Interviewer: The target is carbonic anhydrase from Nocardioides.

Target sequence: MTGPTFGAALTCIDGRITGLVVEHLRTTWGVDHVDVVTTPGPETSSGLAAPHLWEALQVSVERHGTHDVAVVGHTDCAANPAADDDRRSQIRDAVAVARTRLPGTTVTGWLAHTHEQRLEEVA

Starting minibinder: SLKRAIRQRRQKAAAQEYVDELKQKKKAGKKLTKSQYGALILRSLALLESGISEAEVRAILEAGELDGVDAILEAAREMHRANQ

Computed backbone of the complex, before any changes:
Amino acid sequence: MTGPTFGAALTCIDGRITGLVVEHLRTTWGVDHVDVVTTPGPETSSGLAAPHLWEALQVSVERHGTHDVAVVGHTDCAANPAADDDRRSQIRDAVAVARTRLPGTTVTGWLAHTHEQRLEEVA
Amino acid sequence: SLKRAIRQRRQKAAAQEYVDELKQKKKAGKKLTKSQYGALILRSLALLESGISEAEVRAILEAGELDGVDAILEAAREMHRANQ
């Protein structure tokens, strides 16, 4: 196959982590690009309820051939003042929602440590 | 169509996997968290939006022997109606 390869991230709007998330996932998946879809606190039920997220992710799958999708929460998130262990559990639950929404993709979950500037895979 | 049927089957399989995980946690004595209830509602909504019948969505939830199936379905139904 010729042409660029893609993955996708559903991540928070917080600009402190966006670049880190993109570069980490691009490297981890070995793809040329990472499509980015955002919502405040994507690990929360309210963050995941917006229907435009799934439409955008489906475009990535259908038009770019995306098969790897990440759900990425982060520490120190204004939209979700949860303790970090609770946040990890919420990310796992959000991954389950994404797996139902995007059948045929591989969905993983991540916690971005905002201060430490590193990603932790949690699902 | 065949593509629609394959998508629906994969969606149901993903939903069943999560419900099975929650069933095992219930057997270990753990109660459902707010986040898990929210995920069950949003997954049920995703299935309804794809045209999967309420009877099938209920059967998936009931296989988990979970508390609150009626409330989960009602919330998903209300969200589905509101989004139309």
């Amino acid at each position: 196959m010729t042409g660029p390869t893609f993955g996708a991230a559903l991540t928070c709007i917080d600009g402190r982590i966006t670049g880190l998330v993109v570069e980490h996932l691009r490297t981890t998946w070995g793809v040329d690009h990472v499509d980015v879809v955002t919502t405040p606190g994507p690990e929360t039920s309210s963050g995941l309820a917006a229907p435009h997220l799934w439409e955008a992710l489906q475009v990535s799958v259908e038009r770019h051939g995306t098969h790897d999708v990440a759900v990425v929460g982060h520490t120190d998130c204004a939209a979700n003042p949860a303790a970090d262990d609770d946040r990890r559990s919420q990310i796992r639950d959000a991954v389950a929602v994404a797996r139902t929404r995007l059948p045929g993709t591989t969905v993983t979950g991540w916690l971005a440590h905002t201060h430490e500037q590193r990603l932790e895979e949690v699902a | 169509s065949l593509k629609r049927a394959i998508r629906q089957r994969r969606q149901k399989a993903a939903a069943q996997e999560y419900v099975d995980e929650l069933k095992q946690k219930k057997k270990a004595g753990k109660k459902l968290t707010k986040s898990q209830y929210g995920a069950l509602i949003l997954r049920s909504l995703a299935l309804l939006e794809s045209g999967i019948s309420e009877a099938e969505v209920r059967a998936i939830l009931e296989a988990g022997e979970l508390d609150g199936v009626d409330a989960i379905l009602e919330a998903a139904r209300e969200m589905h109606r509101a989004n139309q």

Designer: Every structure and every shift in binding here is computed, not measured.

Interviewer: The first mutant combines Arg43 to Lys and Glu49 to Asp, both in the binder's second helix. Would that improve, impair or maintain binding?

Designer: It likely impairs it severely. Arg43 lies against the target's Ala96, Val97 and Thr100, hydrogen bonding to Thr100 and the Ala96 backbone, while Glu49 forms a salt bridge with the target's Arg101. Both replacements keep their charge, yet neither holds a lasting contact, and the binder sits differently. This mutant can't separate the two edits.

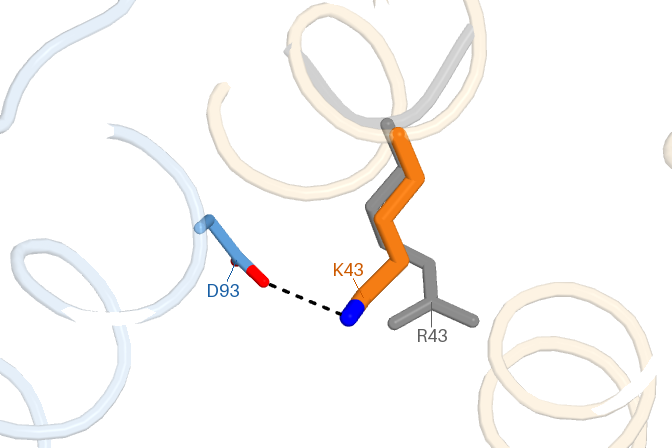
Arg43 to Lys near the target's Asp93, with the old binder laid onto the new pose, the old side chain gray, the new one orange and target residues blue. Here and below, any dashes link polar atoms that lie close in one sampled model; some don't hold up in repeat predictions, and the text doesn't count them.

Interviewer: Is Arg77 to Ala, in the fourth helix, enhancing, neutral or detrimental?

Designer: Strongly detrimental, by prediction. Neither residue keeps contact with the target, so the interface doesn't explain it. Arg77 may support the binder's own fold.

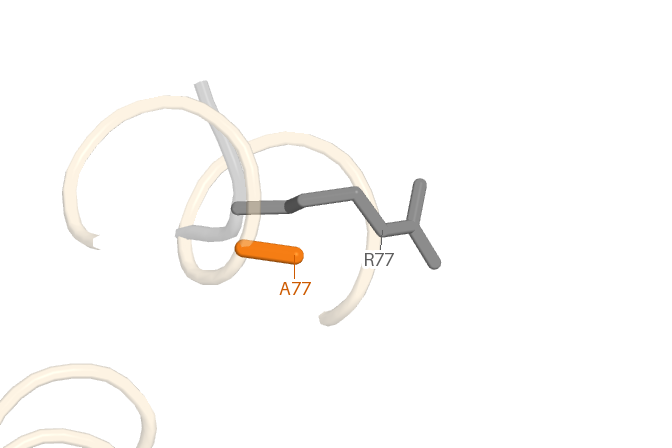
Arg77 to Ala, with no target residue close enough to draw.

Interviewer: How would Gln36 to Trp, in the second helix, change the interaction?

Designer: It would be expected to weaken it greatly. Gln36 only grazes the target's Asp93, and with tryptophan the binder has no reliable placement. A bulky aromatic ring may be a poor neighbor for that carboxylate.

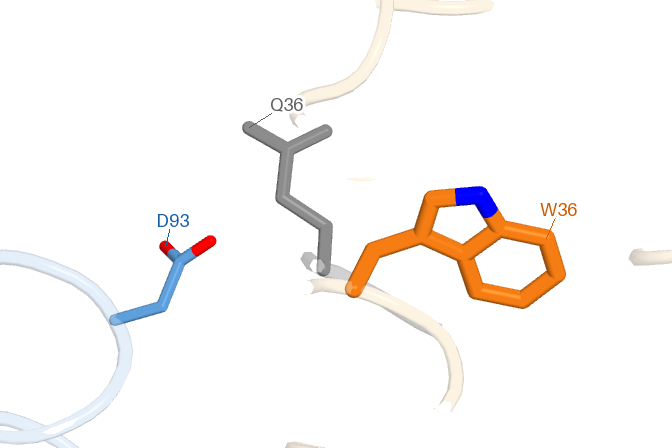
Gln36 to Trp beside the target's Asp93.

Interviewer: What is the net effect of Arg7 to His in the first helix with Leu45 to Phe in the second?

Designer: A large predicted loss. The binder's Arg7 hydrogen bonds to the backbone of the target's Arg101 and rests on Pro103, while its Leu45 just brushes Arg101. The mutant's position is too uncertain to read contacts from. Histidine may lack the reach, or phenylalanine may crowd the interface.

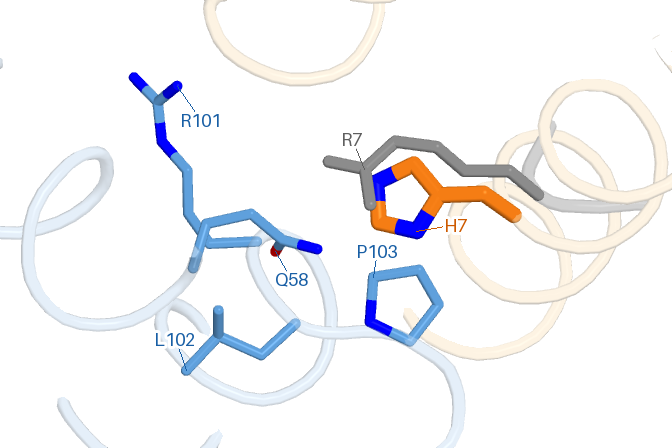
Arg7 to His, laid onto the earlier pose, with the target's Gln58, Arg101, Leu102 and Pro103.

Interviewer: Explain what Ala39 to Gly, in the second helix, does.

Designer: It sharply impairs predicted binding. Ala39 sits against the target's Asp93, and with glycine no convincing complex emerges. Glycine removes the methyl group and makes a helix more flexible, and either could matter.

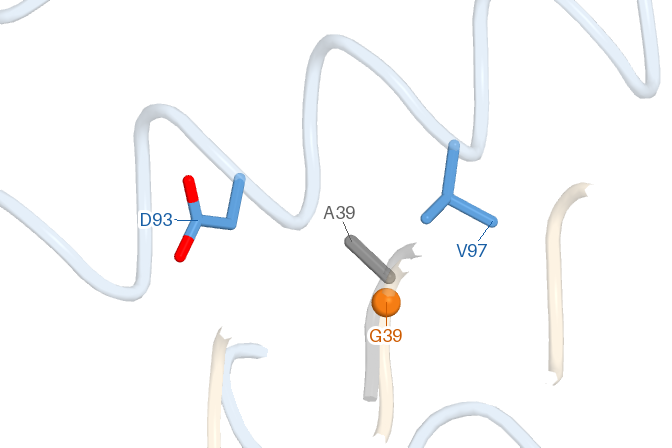
Ala39 to Gly with the target's Asp93 and Val97.

Interviewer: Estimate what Glu49 to Asp does on its own.

Designer: It likely impairs binding badly. The salt bridge to the target's Arg101 gives way to an uncertain docking. Aspartate is one carbon shorter, which may make that pairing harder in this design. It also means the first mutant's loss can't be pinned on its lysine.

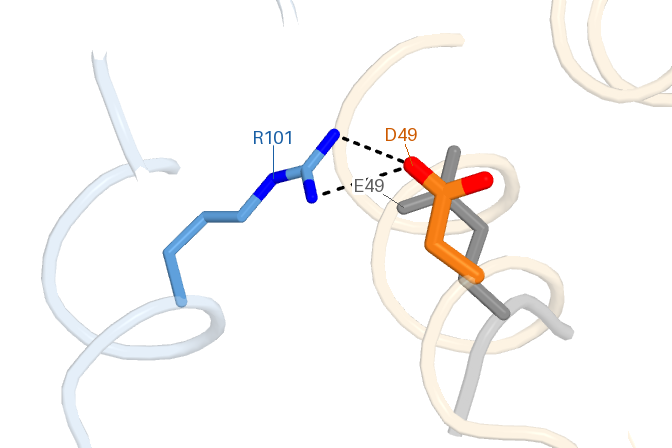
Glu49 to Asp with the target's Arg101.

Interviewer: How do you classify Thr33 to Gly, in the loop before the second helix, together with Ala39 to Ser?

Designer: As very detrimental to computed affinity. Thr33 skims the target's Asp93 and Ala39 presses against it, but the mutant finds no dependable position. A looser loop or a hydroxyl in a snug spot could be responsible.

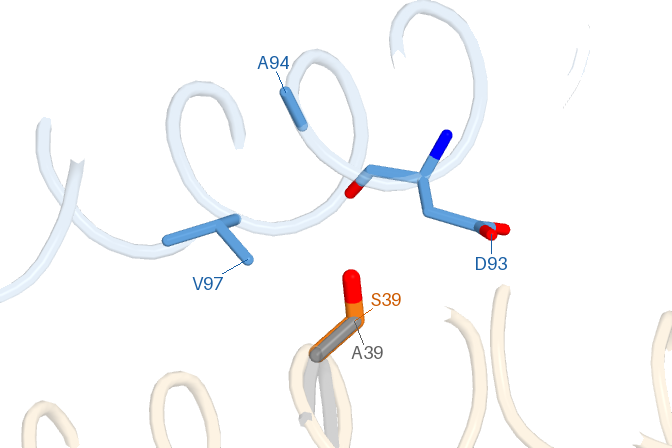
Ala39 to Ser, laid onto the earlier pose, with the target's Asp93, Ala94 and Val97.

Interviewer: How would Arg7 to Asp affect the interaction?

Designer: It would weaken it considerably in the model. The contacts with the target's Arg101 backbone and Pro103 vanish, and the binder adopts another orientation. Aspartate is short and can't donate arginine's hydrogen bond, which plausibly costs the first helix an anchor.

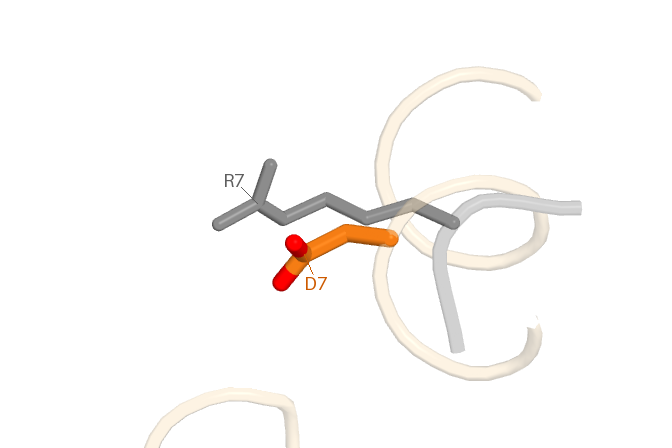
Arg7 to Asp, with the old binder laid onto the new pose and no target residue close enough to draw.

Interviewer: What is the net result of giving the baseline Gln11 to Ser, in the first helix, and Thr33 to His?

Designer: A steep loss in expected binding. Gln11 hydrogen bonds to the backbone of the target's Thr100 and nestles against Thr100 and Pro103, whereas Thr33 hardly meets Asp93. No trustworthy arrangement remains. Serine may be too short to stand in for glutamine, though the histidine could also contribute.

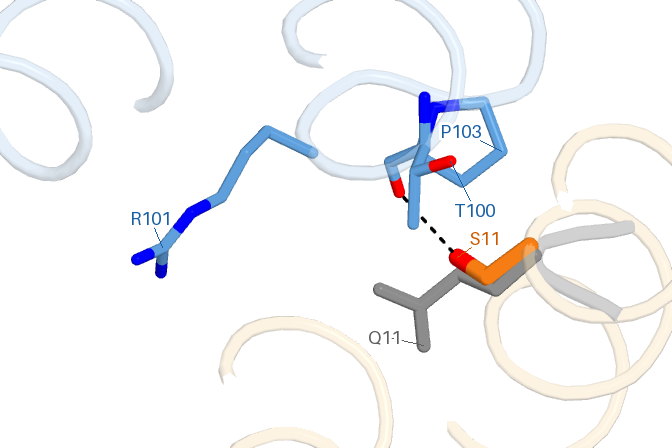
Gln11 to Ser with the target's Thr100, Arg101 and Pro103.

Interviewer: What does Tyr18 to His, in the first helix, do to binding?

Designer: It impairs it, according to the prediction. Tyrosine lies on the target's Ala96 and hydrogen bonds to Asp93. Histidine keeps the Ala96 contact but loses the bond, probably because it can't reach as far as tyrosine's hydroxyl.

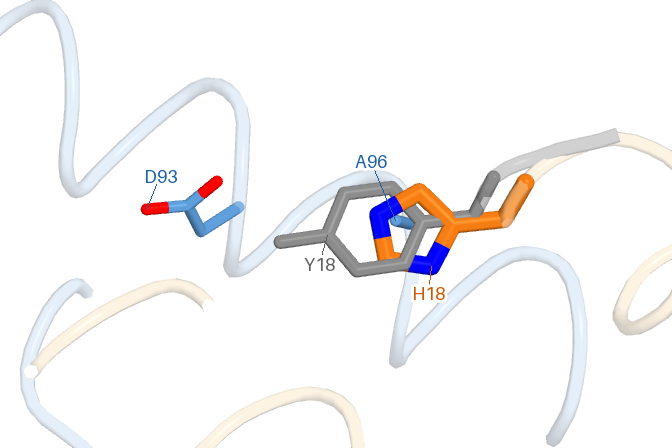
Tyr18 to His with the target's Asp93 and Ala96.

Interviewer: Would Leu42 to Asn with Glu49 to Tyr, both in the second helix, improve, impair or maintain binding?

Designer: They likely impair it heavily. Leu42 fills a largely nonpolar patch formed by the target's Ser45, Leu48, Ala49 and Val97, and the binder's Glu49 pairs with the target's Arg101. The mutant has no well-defined binding mode. A polar amide seems ill suited to that patch, and tyrosine can't form a salt bridge, so both are suspects.

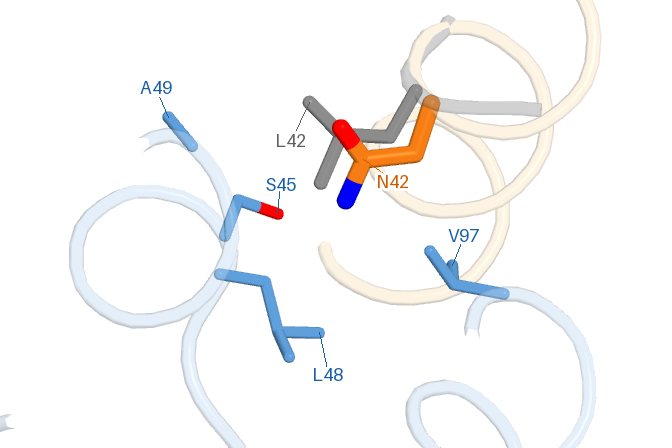
Leu42 to Asn, laid onto the earlier pose, with the target's Ser45, Leu48, Ala49 and Val97.

Interviewer: Is Gln36 to Arg enhancing, neutral or detrimental?

Designer: Detrimental, as modelled. Glutamine's glancing contact with the target's Asp93 becomes a hydrogen bond, but through the binder's backbone, and no salt bridge forms. Meanwhile Arg7 loses its hold on the target's Arg101 and Pro103, and Gln11 loses its bond to Thr100. The long side chain may nudge the binder enough to loosen its first helix.

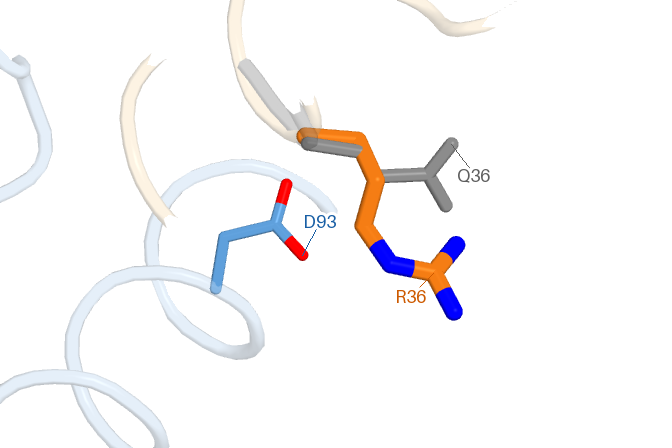
Gln36 to Arg beside the target's Asp93.

Interviewer: How would Gln36 to Asn with Ser50 to Gly, both in the second helix, change the interaction?

Designer: They are predicted to strengthen it, and both carry forward into a new baseline. Asn36 hydrogen bonds to the target's Asp93, which glutamine only grazed. Position 50 has no stable target contact before or after. A compact amide may fit here better than tryptophan or arginine, but the gain belongs to the pair of edits.

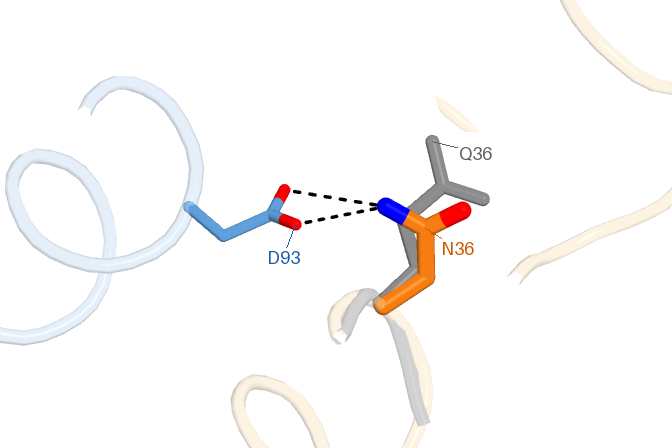
Gln36 to Asn beside the target's Asp93.

Interviewer: What is the net effect when that baseline takes Arg43 to Ile?

Designer: A net gain in computed binding, so Ile43 joins the baseline. Isoleucine gives up arginine's hydrogen bond to the target's Thr100 but still covers Ala96, Val97 and Thr100. In the first helix, the binder's Ala14 now meets Thr100, and its Tyr18 rests against Asp93. Those three target side chains offer mostly methyl groups, so a compact hydrophobe may suit them better and let the first helix settle closer.

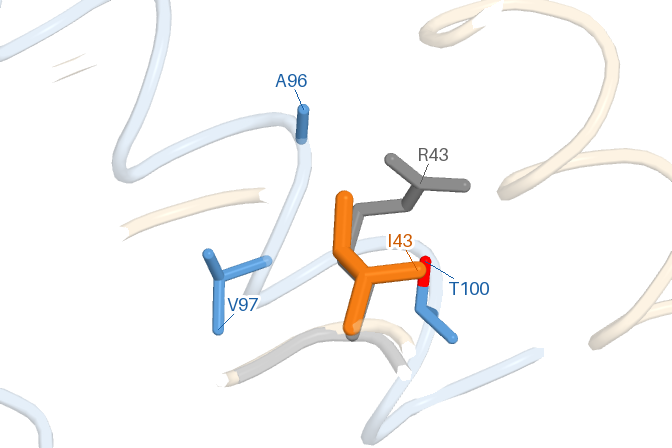
Arg43 to Ile with the target's Ala96, Val97 and Thr100.

Interviewer: Explain what Lys31 to Pro, in the loop after the first helix, does together with Gly50 to Asp.

Designer: They leave predicted binding about unchanged, and neither is kept. Both positions lack a persistent target contact before and after, which may be why such different side chains are tolerated.

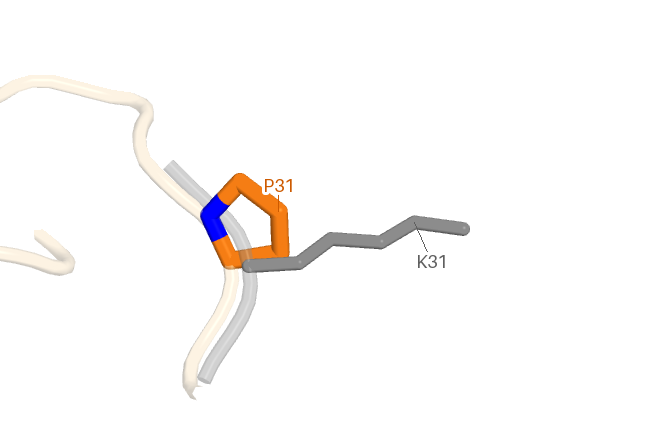
Lys31 to Pro, with no target residue close enough to draw.

Interviewer: Estimate the effect of Ala39 to Arg.

Designer: It likely impairs binding, despite adding contacts. Alanine touches only the target's Asp93. Arginine hydrogen bonds to the target's Ser45 and the backbones of its Glu43 and Gln90, and lies along Thr44, Leu48, Asp93 and Val97. The binder's Arg10 also reaches the target's Gly104. The contacts alone don't account for the loss, but burying a large charged group may cost more than those bonds repay.

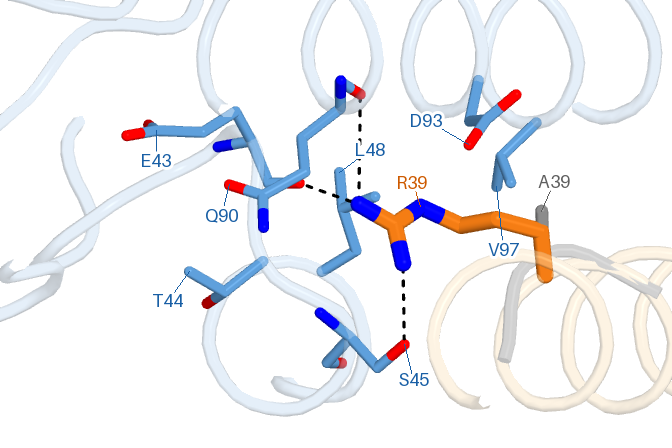
Ala39 to Arg with the target's Glu43, Thr44, Ser45, Leu48, Gln90, Asp93 and Val97.

Interviewer: How would you classify Gly38 to Leu, in the second helix, with Glu49 to Asp?

Designer: As roughly neutral in the prediction, so the baseline stands. Leu38 settles against the target's Ser45, which glycine scarcely reached. Asp49 keeps the salt bridge to the target's Arg101 and packs against it too. The binder's Leu45, Ala46 and Asn83 gain contacts with the target's Ala49, Thr100 and Pro51, respectively. Aspartate can therefore serve here, perhaps because Leu38 or the edits already carried forward steady the helix.

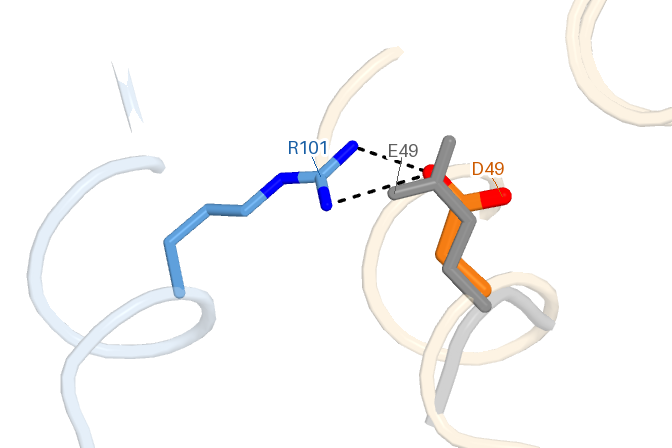
Glu49 to Asp with the target's Arg101.

Interviewer: Which design comes out best overall?

Designer: The one carrying Gln36 to Asn, Arg43 to Ile and Ser50 to Gly. It is predicted to bind far better than the start, with a confidently modelled interface.

Its sequence is: SLKRAIRQRRQKAAAQEYVDELKQKKKAGKKLTKSNYGALILISLALLEGGISEAEVRAILEAGELDGVDAILEAAREMHRANQ

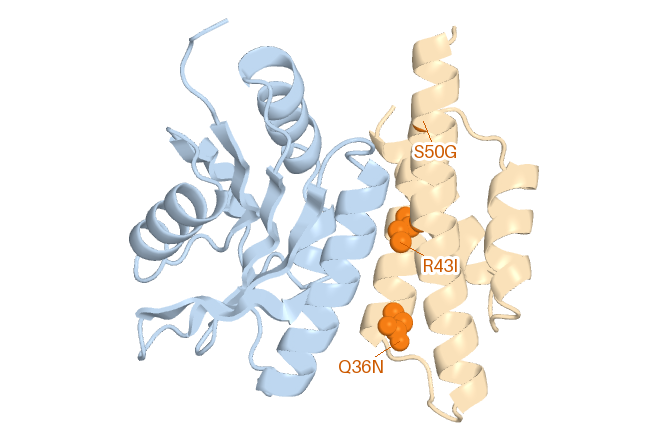
The whole final complex, with the target pale blue, the binder pale orange and the side chains that differ from the start as orange spheres.

Interviewer: What does this target want from a binder?

Designer: The predictions favor two helices gripping the target from Asp93 to Pro103, with a nonpolar center and polar contacts at either end. In the center, the binder's Leu42 covers the target's Leu48, Ala49 and Val97, and Ile43 covers Ala96, Val97 and Thr100. Position 39 does best as a small alanine.

At one end, the target's Asp93 takes hydrogen bonds from the binder's Tyr18, Ser35 and Asn36. At the other, the binder's Arg7 and Gln11 provide long donors to the target's backbone at Arg101 and Thr100, and both rest on Pro103. An acid at binder position 49 pairs with the target's Arg101, with glutamate the safer choice.

The predictions discourage bulky residues at binder position 36, glycine or arginine at 39, shortening Arg7 or Tyr18, and replacing Arg77 with alanine, even though it makes no steady target contact. Extra contacts are no guarantee of stronger predicted binding, and they seem most useful when the existing anchors stay in place.